Minibinder edits against a deazaflavin-dependent nitroreductase

The target is a deazaflavin-dependent nitroreductase from Mycobacteriales, possibly just one domain of it. The site is a patch of helices and loops where aromatic and methionine side chains lie among arginines.

Target sequence: MLAWGSMDQESVDIPEHLRYRDGQYVFERFAGTAATTASLRTRQRFTRFLRAIHRPWFAVRMPDGVAELTTVTRKSGQPRSTLVRAYRDGQRACLMSIAGEHALWLKNIRADPHITLRFRGTTLSGAARDPRDDEERRAIADAFCQTHPFDYMENMFHRRGLPNRQKIVELHKAWLDGGTALILEAD

Starting binder, 68 residues: DSEEELLTLFLILMYLFAYLAYKNGGDNPEYTEEMKKFFESFIELFKKEGNDELAELVEEFKDFLFDQ

Computed backbone of the complex, before any changes:
Amino acid sequence: MLAWGSMDQESVDIPEHLRYRDGQYVFERFAGTAATTASLRTRQRFTRFLRAIHRPWFAVRMPDGVAELTTVTRKSGQPRSTLVRAYRDGQRACLMSIAGEHALWLKNIRADPHITLRFRGTTLSGAARDPRDDEERRAIADAFCQTHPFDYMENMFHRRGLPNRQKIVELHKAWLDGGTALILEAD
Amino acid sequence: DSEEELLTLFLILMYLFAYLAYKNGGDNPEYTEEMKKFFESFIELFKKEGNDELAELVEEFKDFLFDQ
Repeated sequence: MLAWGSMDQESVDIPEHLRYRDGQYVFERFAGTAATTASLRTRQRFTRFLRAIHRPWFAVRMPDGVAELTTVTRKSGQPRSTLVRAYRDGQRACLMSIAGEHALWLKNIRADPHITLRFRGTTLSGAARDPRDDEERRAIADAFCQTHPFDYMENMFHRRGLPNRQKIVELHKAWLDGGTALILEAD
Repeated sequence: DSEEELLTLFLILMYLFAYLAYKNGGDNPEYTEEMKKFFESFIELFKKEGNDELAELVEEFKDFLFDQ
């Protein structure tokens, strides 16, 4: 009977320290500051094994909230793929750039809006566009504020303290406010 | 190698704890203490392997997650 989850995402404010502009996101990552004591070699080892765990996992079973985006590069015309945060609802999807218009894949979309999003079990293709009105913006926020297991793991690297639904919603709202979201209508 | 295997196991178990947080909708004092003990155990394991820098990185991550 009741809607998804117990927390209404519209009641969650964005903490001021998470707000950013022009895609210039700064977060509370433990290893993202210049102040970490770990050597460059140790940080590179950490990054390498993160890839070793996640790369084959995502190739076989894409987590909820992630998709493989394929764009046409604006300079060469060649396809280029990257992982992005994205959610599907039937023949529509939304995707988001934390870096806003600075993301190379979003610049590719601005030049040629035809993209492919590969989700777990389903692939959608079509033209990406900006949301048309506040109804569509609200639908995007609702989608990105549904919390899934991957969001908890991701949150541990972005925000201090143990993850919870409120911290994840705060972060995703901050990303939508400071970044850029697009809608895909499948062909 | 054994270092990469320990790091892989550490991350898999962190994913398990993230999943438990998902199931419980947020912080839970009962599993918080188990996570702390878990981090402490891996810090000791990396020190025993002679990798003090990696032990320090894990300790920094522990502080990031559990310090107020």

All structures and outcomes here are computed, and none is a laboratory measurement. Every edit is to the binder, and each mutant is compared with the working design, the best one so far.

1. p.Phe64Tyr changes a helix 3 ring lying against target Glu28, Arg29, Phe30, Arg159 and Arg160. Predicted affinity falls. Tyrosine adds a hydrogen bond to the backbone of target Arg160 but leaves Glu28 and Phe30, which may cost more than the bond returns.

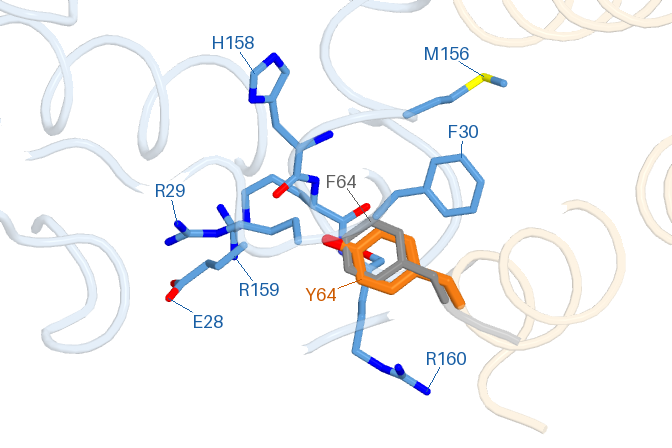
p.Phe64Tyr near target Arg29, Phe30 and Arg160, with the old side chain gray, the new one orange and target residues blue. Only one of the repeated predictions is pictured each time, with dashes for its possible hydrogen bonds; the text goes by what most predictions agree on, which may be fewer bonds.

2. p.Ala21Tyr, p.Leu57Glu and p.Phe61Val alter contacts with target Tyr152, Phe30/Phe46 and Phe30/Phe157, respectively. The modelled interface deteriorates sharply, and no reliable binding mode emerges. Placing a charge among aromatic rings is one plausible cause.

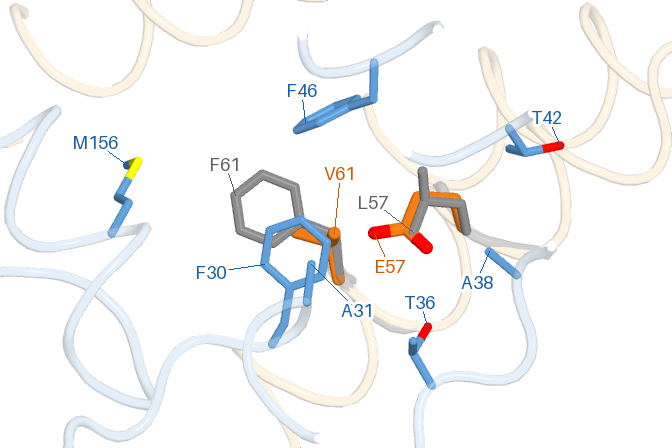
p.Leu57Glu and p.Phe61Val overlaid on the earlier pose, near target Phe30 and Phe46.

3. p.Ala18Val enlarges a helix 1 residue touching target Tyr152 and Met153. Predicted affinity is lower. Valine also reaches target Met156, but binder Ala21 loses target Tyr152 and binder Tyr22 loses target His148, suggesting that the extra bulk nudges the helix.

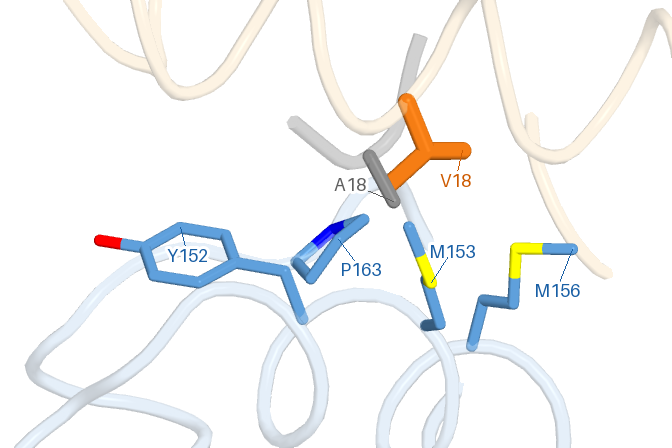
p.Ala18Val beside target Tyr152, Met153 and Met156.

4. p.Ala21Ser, p.Tyr22Glu and p.Leu65Phe replace residues meeting target Tyr152, His148/Pro149/Tyr152 and Met156, respectively. Predicted affinity falls steeply, and the binder's placement is uncertain. Losing the broad ring at position 22 may contribute.

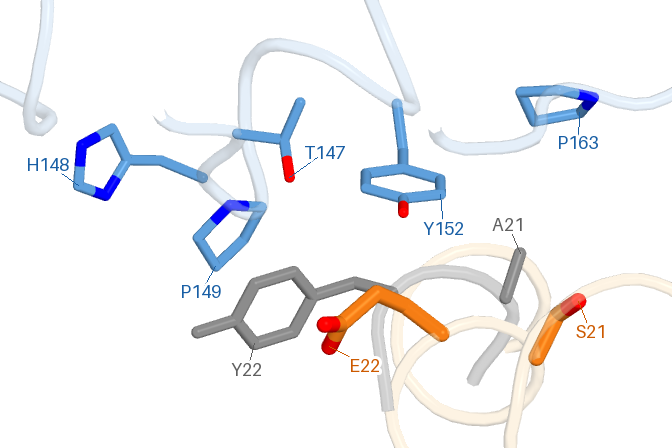
p.Tyr22Glu and p.Ala21Ser overlaid on the earlier pose, by target His148, Pro149 and Tyr152.

5. p.Glu4Asp, p.Tyr22Phe and p.Glu60Gln are chemically mild. Binder Glu4 has no stable contact, Tyr22 rests on the target's His148/Pro149/Tyr152 patch, and Glu60 grazes target Thr36 and Ala38. Predicted affinity is much lower, with no dependable pose. The old contacts do not explain so large a drop.

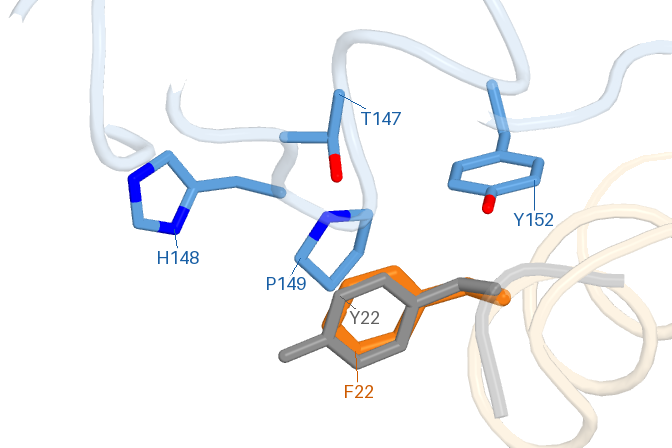
p.Tyr22Phe with target His148, Pro149 and Tyr152.

6. p.Ala18Arg puts a long, charged side chain where a methyl group meets target Tyr152 and Met153. The modelled interface deteriorates greatly, leaving no trustworthy pose. This snug, largely nonpolar spot probably cannot take the length or the charge.

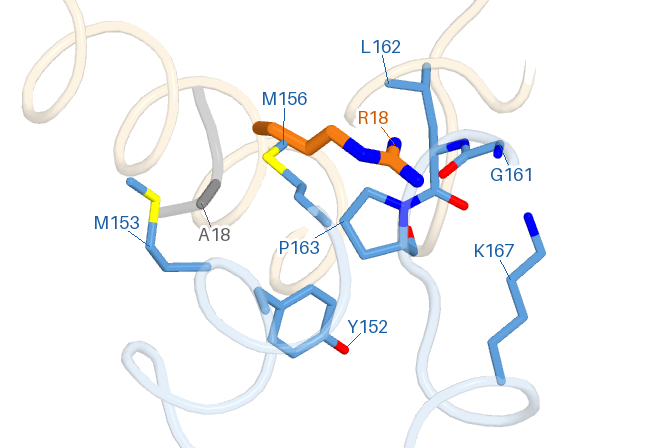
p.Ala18Arg overlaid on the earlier pose, among target Tyr152, Met153 and Met156.

7. p.Thr8Glu, p.Tyr22Met, p.Phe61Trp and p.Phe64Trp span two helices. The old residues touch target Ile53, the Pro149 patch, Phe30/Phe157 and the surface around Arg29 and Arg160, respectively. Predicted affinity falls a long way, and the model cannot place the binder with confidence. Two tryptophans could crowd helix 3, though no edit is isolated.

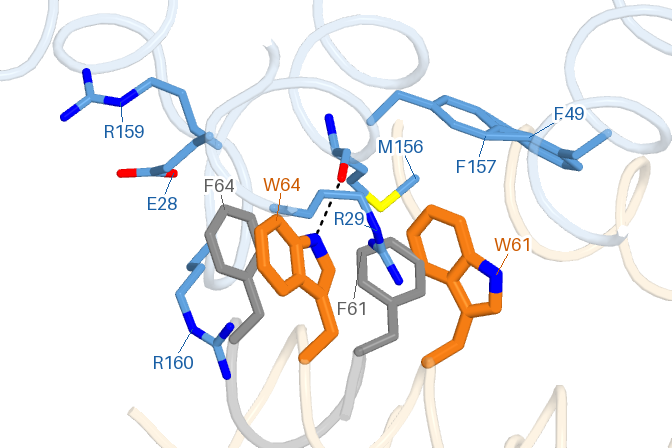
p.Phe64Trp and p.Phe61Trp near target Arg29, Phe157 and Arg160.

8. p.Ala21Asp, p.Phe61Met and p.Phe66Leu change residues resting on target Tyr152, Phe30/Phe157 and Leu162, respectively. Predicted affinity is far lower. Methionine trades target Phe30 for Phe46, aspartate only brushes Tyr152 and Pro163, and leucine hardly reaches Leu162. Looser nonpolar packing is a likely cause.

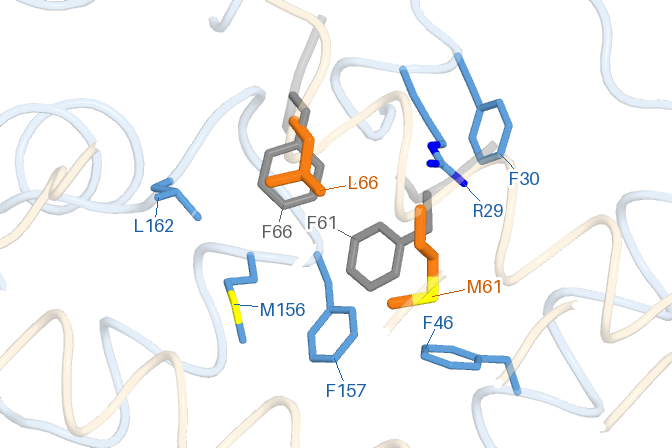
p.Phe61Met and p.Phe66Leu with target Phe30, Phe46, Phe157 and Leu162.

9. p.Glu3Asp, p.Asp27Ser, p.Glu60Leu and p.Asp63Asn alter four acids. The first forms a salt bridge with target Arg45, the second touches Leu162, and the others skim Thr36/Ala38 and Arg160. The modelled interface deteriorates severely, without a credible pose. Shedding three negative charges may suit this arginine-rich site poorly.

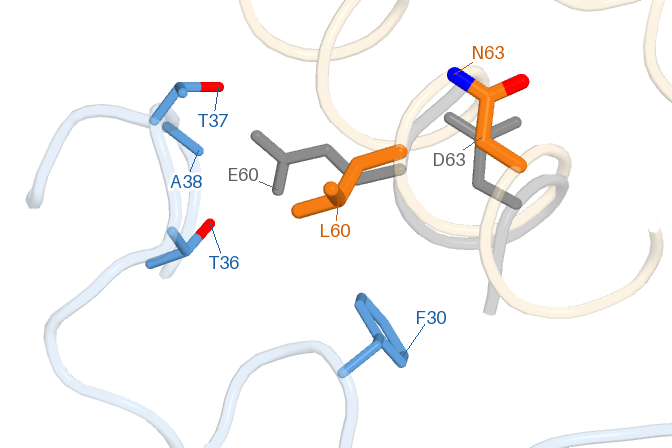
p.Glu60Leu and p.Asp63Asn overlaid on the earlier pose, near target Thr36 and Ala38.

10. p.Leu54Phe enlarges a helix 3 residue touching target Thr42. Predicted affinity rises. The ring keeps that contact and adds target Arg45, plausibly because an aromatic face lies well against arginine. This becomes the working design.

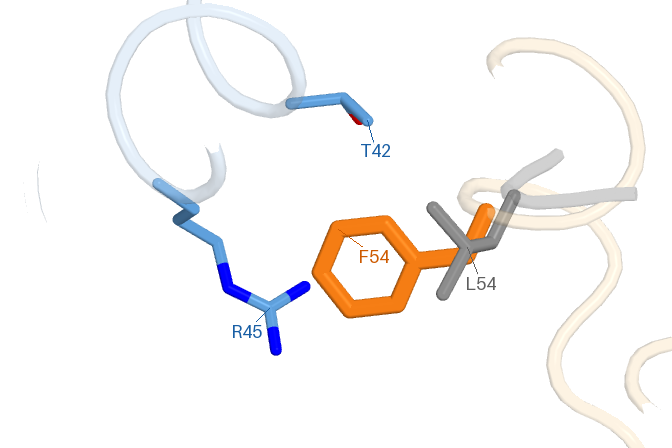
p.Leu54Phe beside target Thr42 and Arg45.

11. p.Glu4Asp, p.Leu57Arg and p.Phe64Ser replace residues now touching target Phe49, Thr42/Phe46 and Glu28/Arg29/His158/Arg159/Arg160, respectively. Predicted affinity falls heavily, and the binding mode is unresolved. An arginine facing target Phe46 is a reasonable suspect, although three things change at once.

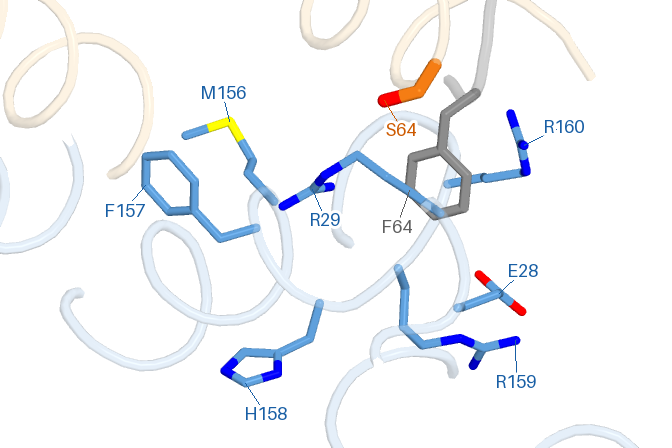
p.Phe64Ser near target Glu28, Arg29 and Arg160.

12. p.Glu4Arg, p.Tyr22Asn, p.Phe64Leu and p.Gln68Val come together. The first three old residues meet target Phe49, the Pro149 patch and the Arg29/Arg160 surface, while binder Gln68 has no lasting partner. Predicted affinity is much lower, with no convincing placement. The charge reversal near target arginines and the lost ring at position 22 could both matter.

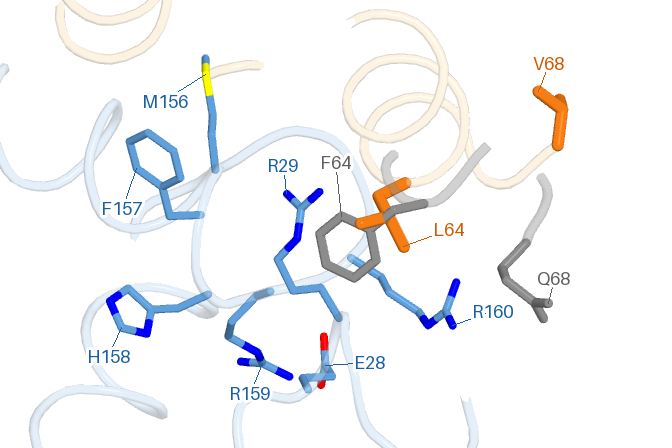
p.Phe64Leu and p.Gln68Val with target Arg29, Arg159 and Arg160.

13. p.Leu11Gly, p.Gly25Asp, p.Phe64Ser and p.Gln68Asn remove two large side chains and add an acid. Binder Leu11 contacts target Leu50 and Ile53, Phe64 covers the Arg29/Arg160 surface, and Gly25 and Gln68 have no regular partners. The modelled interface improves, and the binder shifts position.

The new loop aspartate hydrogen-bonds to target Tyr152 and the backbone of Arg165, while binder Glu3 and Glu4 gain salt bridges to target Arg48. Serine makes a backbone hydrogen bond to target Gly161, glycine makes only glancing contact, and asparagine stays free. The new polar contacts may outweigh the lost packing. Since p.Phe64Ser is also in mutant 11, its effect cannot be separated from its companions. All four edits carry forward.

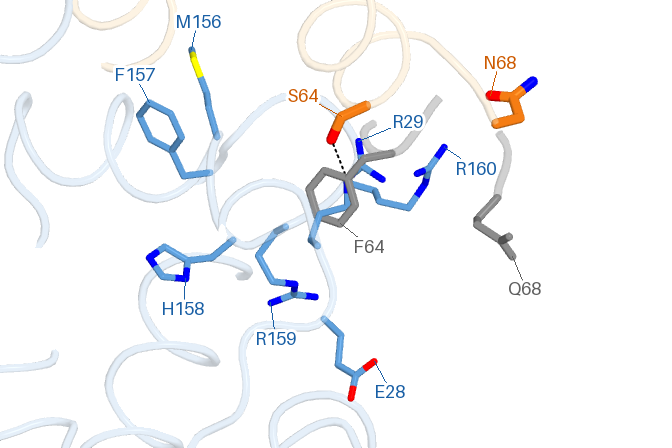
p.Phe64Ser and p.Gln68Asn near target Arg29, Arg159 and Arg160.

14. p.Glu4Gln, p.Met14Ile, p.Tyr22Gln and p.Asn51Asp are next. In order, the old residues form salt bridges with target Arg48 and Arg55, graze Met156, cover the Pro149 patch and hydrogen-bond to Arg45. Predicted affinity falls markedly. Position 4 loses both bridges, isoleucine makes only light contacts, and position 22 trades target His148 for a hydrogen bond to the backbone of Thr147. The aspartate's new bridge to target Arg45 apparently cannot compensate.

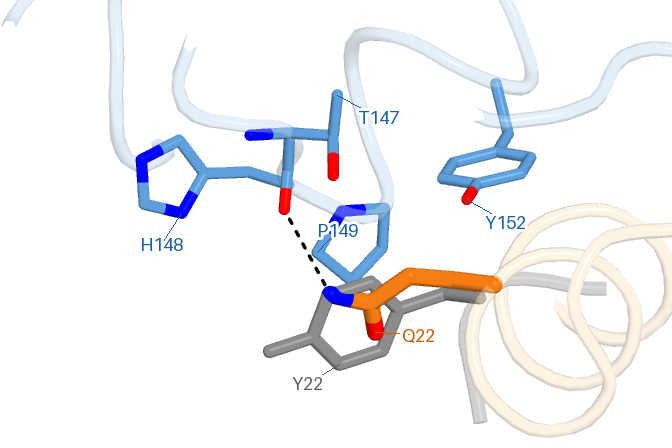
p.Tyr22Gln with target Thr147, His148, Pro149 and Tyr152.

15. p.Ala21Val, p.Tyr22Phe, p.Glu53Asp and p.Ser64Asp change residues that, respectively, skim target Tyr152/Pro163, cover the Pro149 patch, pair with Arg45 and bond to the backbone of Gly161. Predicted affinity is far lower. Positions 22 and 53 keep their partners, valine adds target Met156, and position 64 gains salt bridges to target Arg29 and Arg160. However, binder Glu4, Tyr15 and Ala18 lose target Arg48, Pro56 and Trp57, respectively, so helix 1 may be displaced.

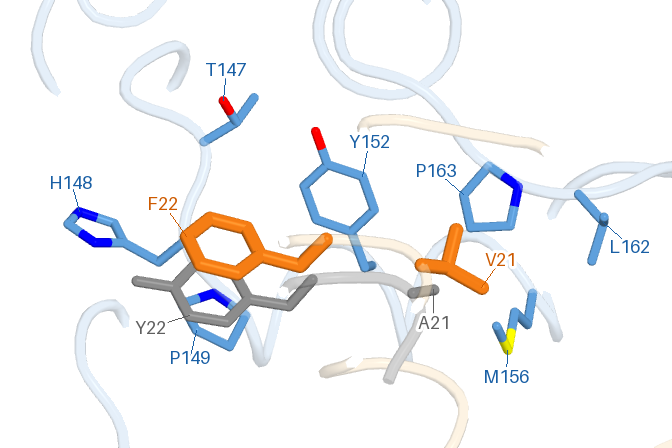
p.Tyr22Phe and p.Ala21Val near target Pro149, Tyr152 and Met156.

16. p.Ala18Thr, p.Glu53Asp and p.Leu65Ile alter residues contacting target Trp57/Tyr152/Met153, Arg45 and Met156, respectively. Predicted affinity is higher. Threonine adds target Met156, isoleucine adds Leu162, and aspartate keeps the Arg45 salt bridge. Fuller packing may explain the gain. The similarly sized valine lowers predicted affinity in mutant 3, so the shifted pose, the hydroxyl or the companion edits could make the difference. All three join the working design.

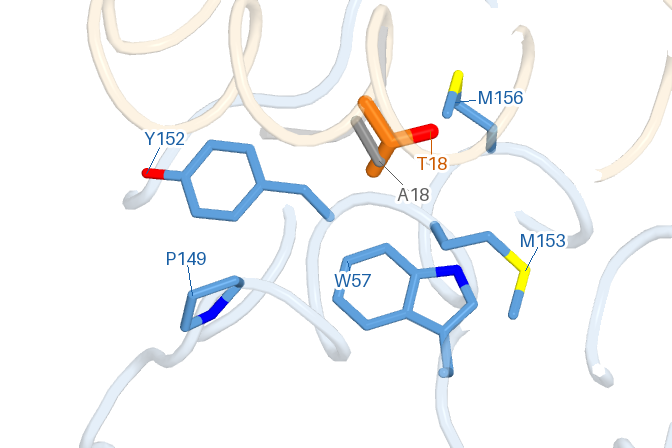
p.Ala18Thr among target Trp57, Tyr152, Met153 and Met156.

17. p.Phe10Tyr, p.Leu57Phe, p.Glu60Arg and p.Asp67Tyr are combined. In order, the old residues touch target Phe49/Ile53, nestle among Phe27/Phe30/Phe46/Phe49, form a salt bridge with Arg29 and graze Arg160. The modelled interface deteriorates substantially. Position 10 keeps its partners, but position 57 loses target Phe27 and Phe30 while gaining Arg45, the Arg29 bridge disappears, and position 67 has no stable contact. Poorer fit and reversed charge probably both contribute.

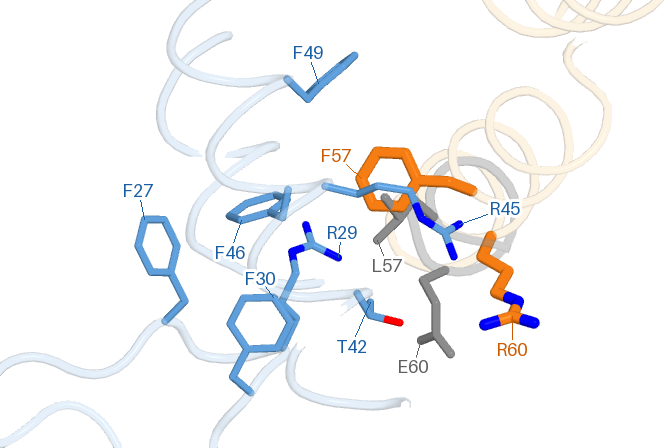
p.Leu57Phe and p.Glu60Arg with target Phe27, Arg29, Phe30 and Phe46.

The best design is mutant 16, which also carries the edits of mutants 10 and 13. Its predicted affinity is far higher than the starting binder's, and its interface is modelled with confidence.

Final sequence: DSEEELLTLFGILMYLFTYLAYKNDGDNPEYTEEMKKFFESFIELFKKEGNDDFAELVEEFKDSIFDN

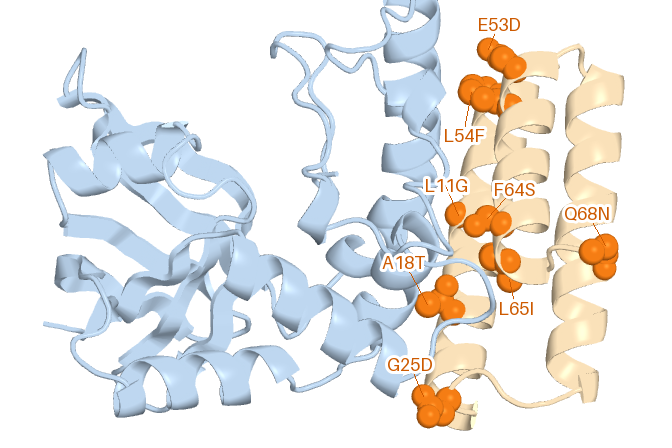
The final complex, with the target pale blue, the binder pale orange and side chains that differ from the start as orange spheres.

The predictions favor a nonpolar center with acids at its edges. On helix 3, binder Leu57 and Phe61 fit the target's phenylalanine cluster, Phe54 lies against target Arg45 and Phe49, and Ile65 and Phe66 cover target Leu162. On helix 1, binder Leu7 and Phe10 meet target Phe49, Tyr15 and Tyr19 meet target Trp57, and Tyr22 covers target His148, Pro149 and Tyr152. Small side chains appear to suit binder positions 18 and 21, beside target Tyr152.

Around that center, binder Glu3, Glu4 and Asp53 pair with target Arg45 or Arg48, Glu56 and Glu60 pair with target Arg29, and Asp25 hydrogen-bonds to target Tyr152 and the backbone of Arg165. Serine suffices at binder position 64, whose backbone bonds to target Gly161.

The predictions argue against arginine at binder position 18 and, more tentatively, against removing or reversing the edge acids. Every replacement of binder Ala21, Tyr22, Leu57 or Phe61 comes with much lower predicted affinity, though always alongside other edits, so those four are sensible to keep even if none is shown to be essential.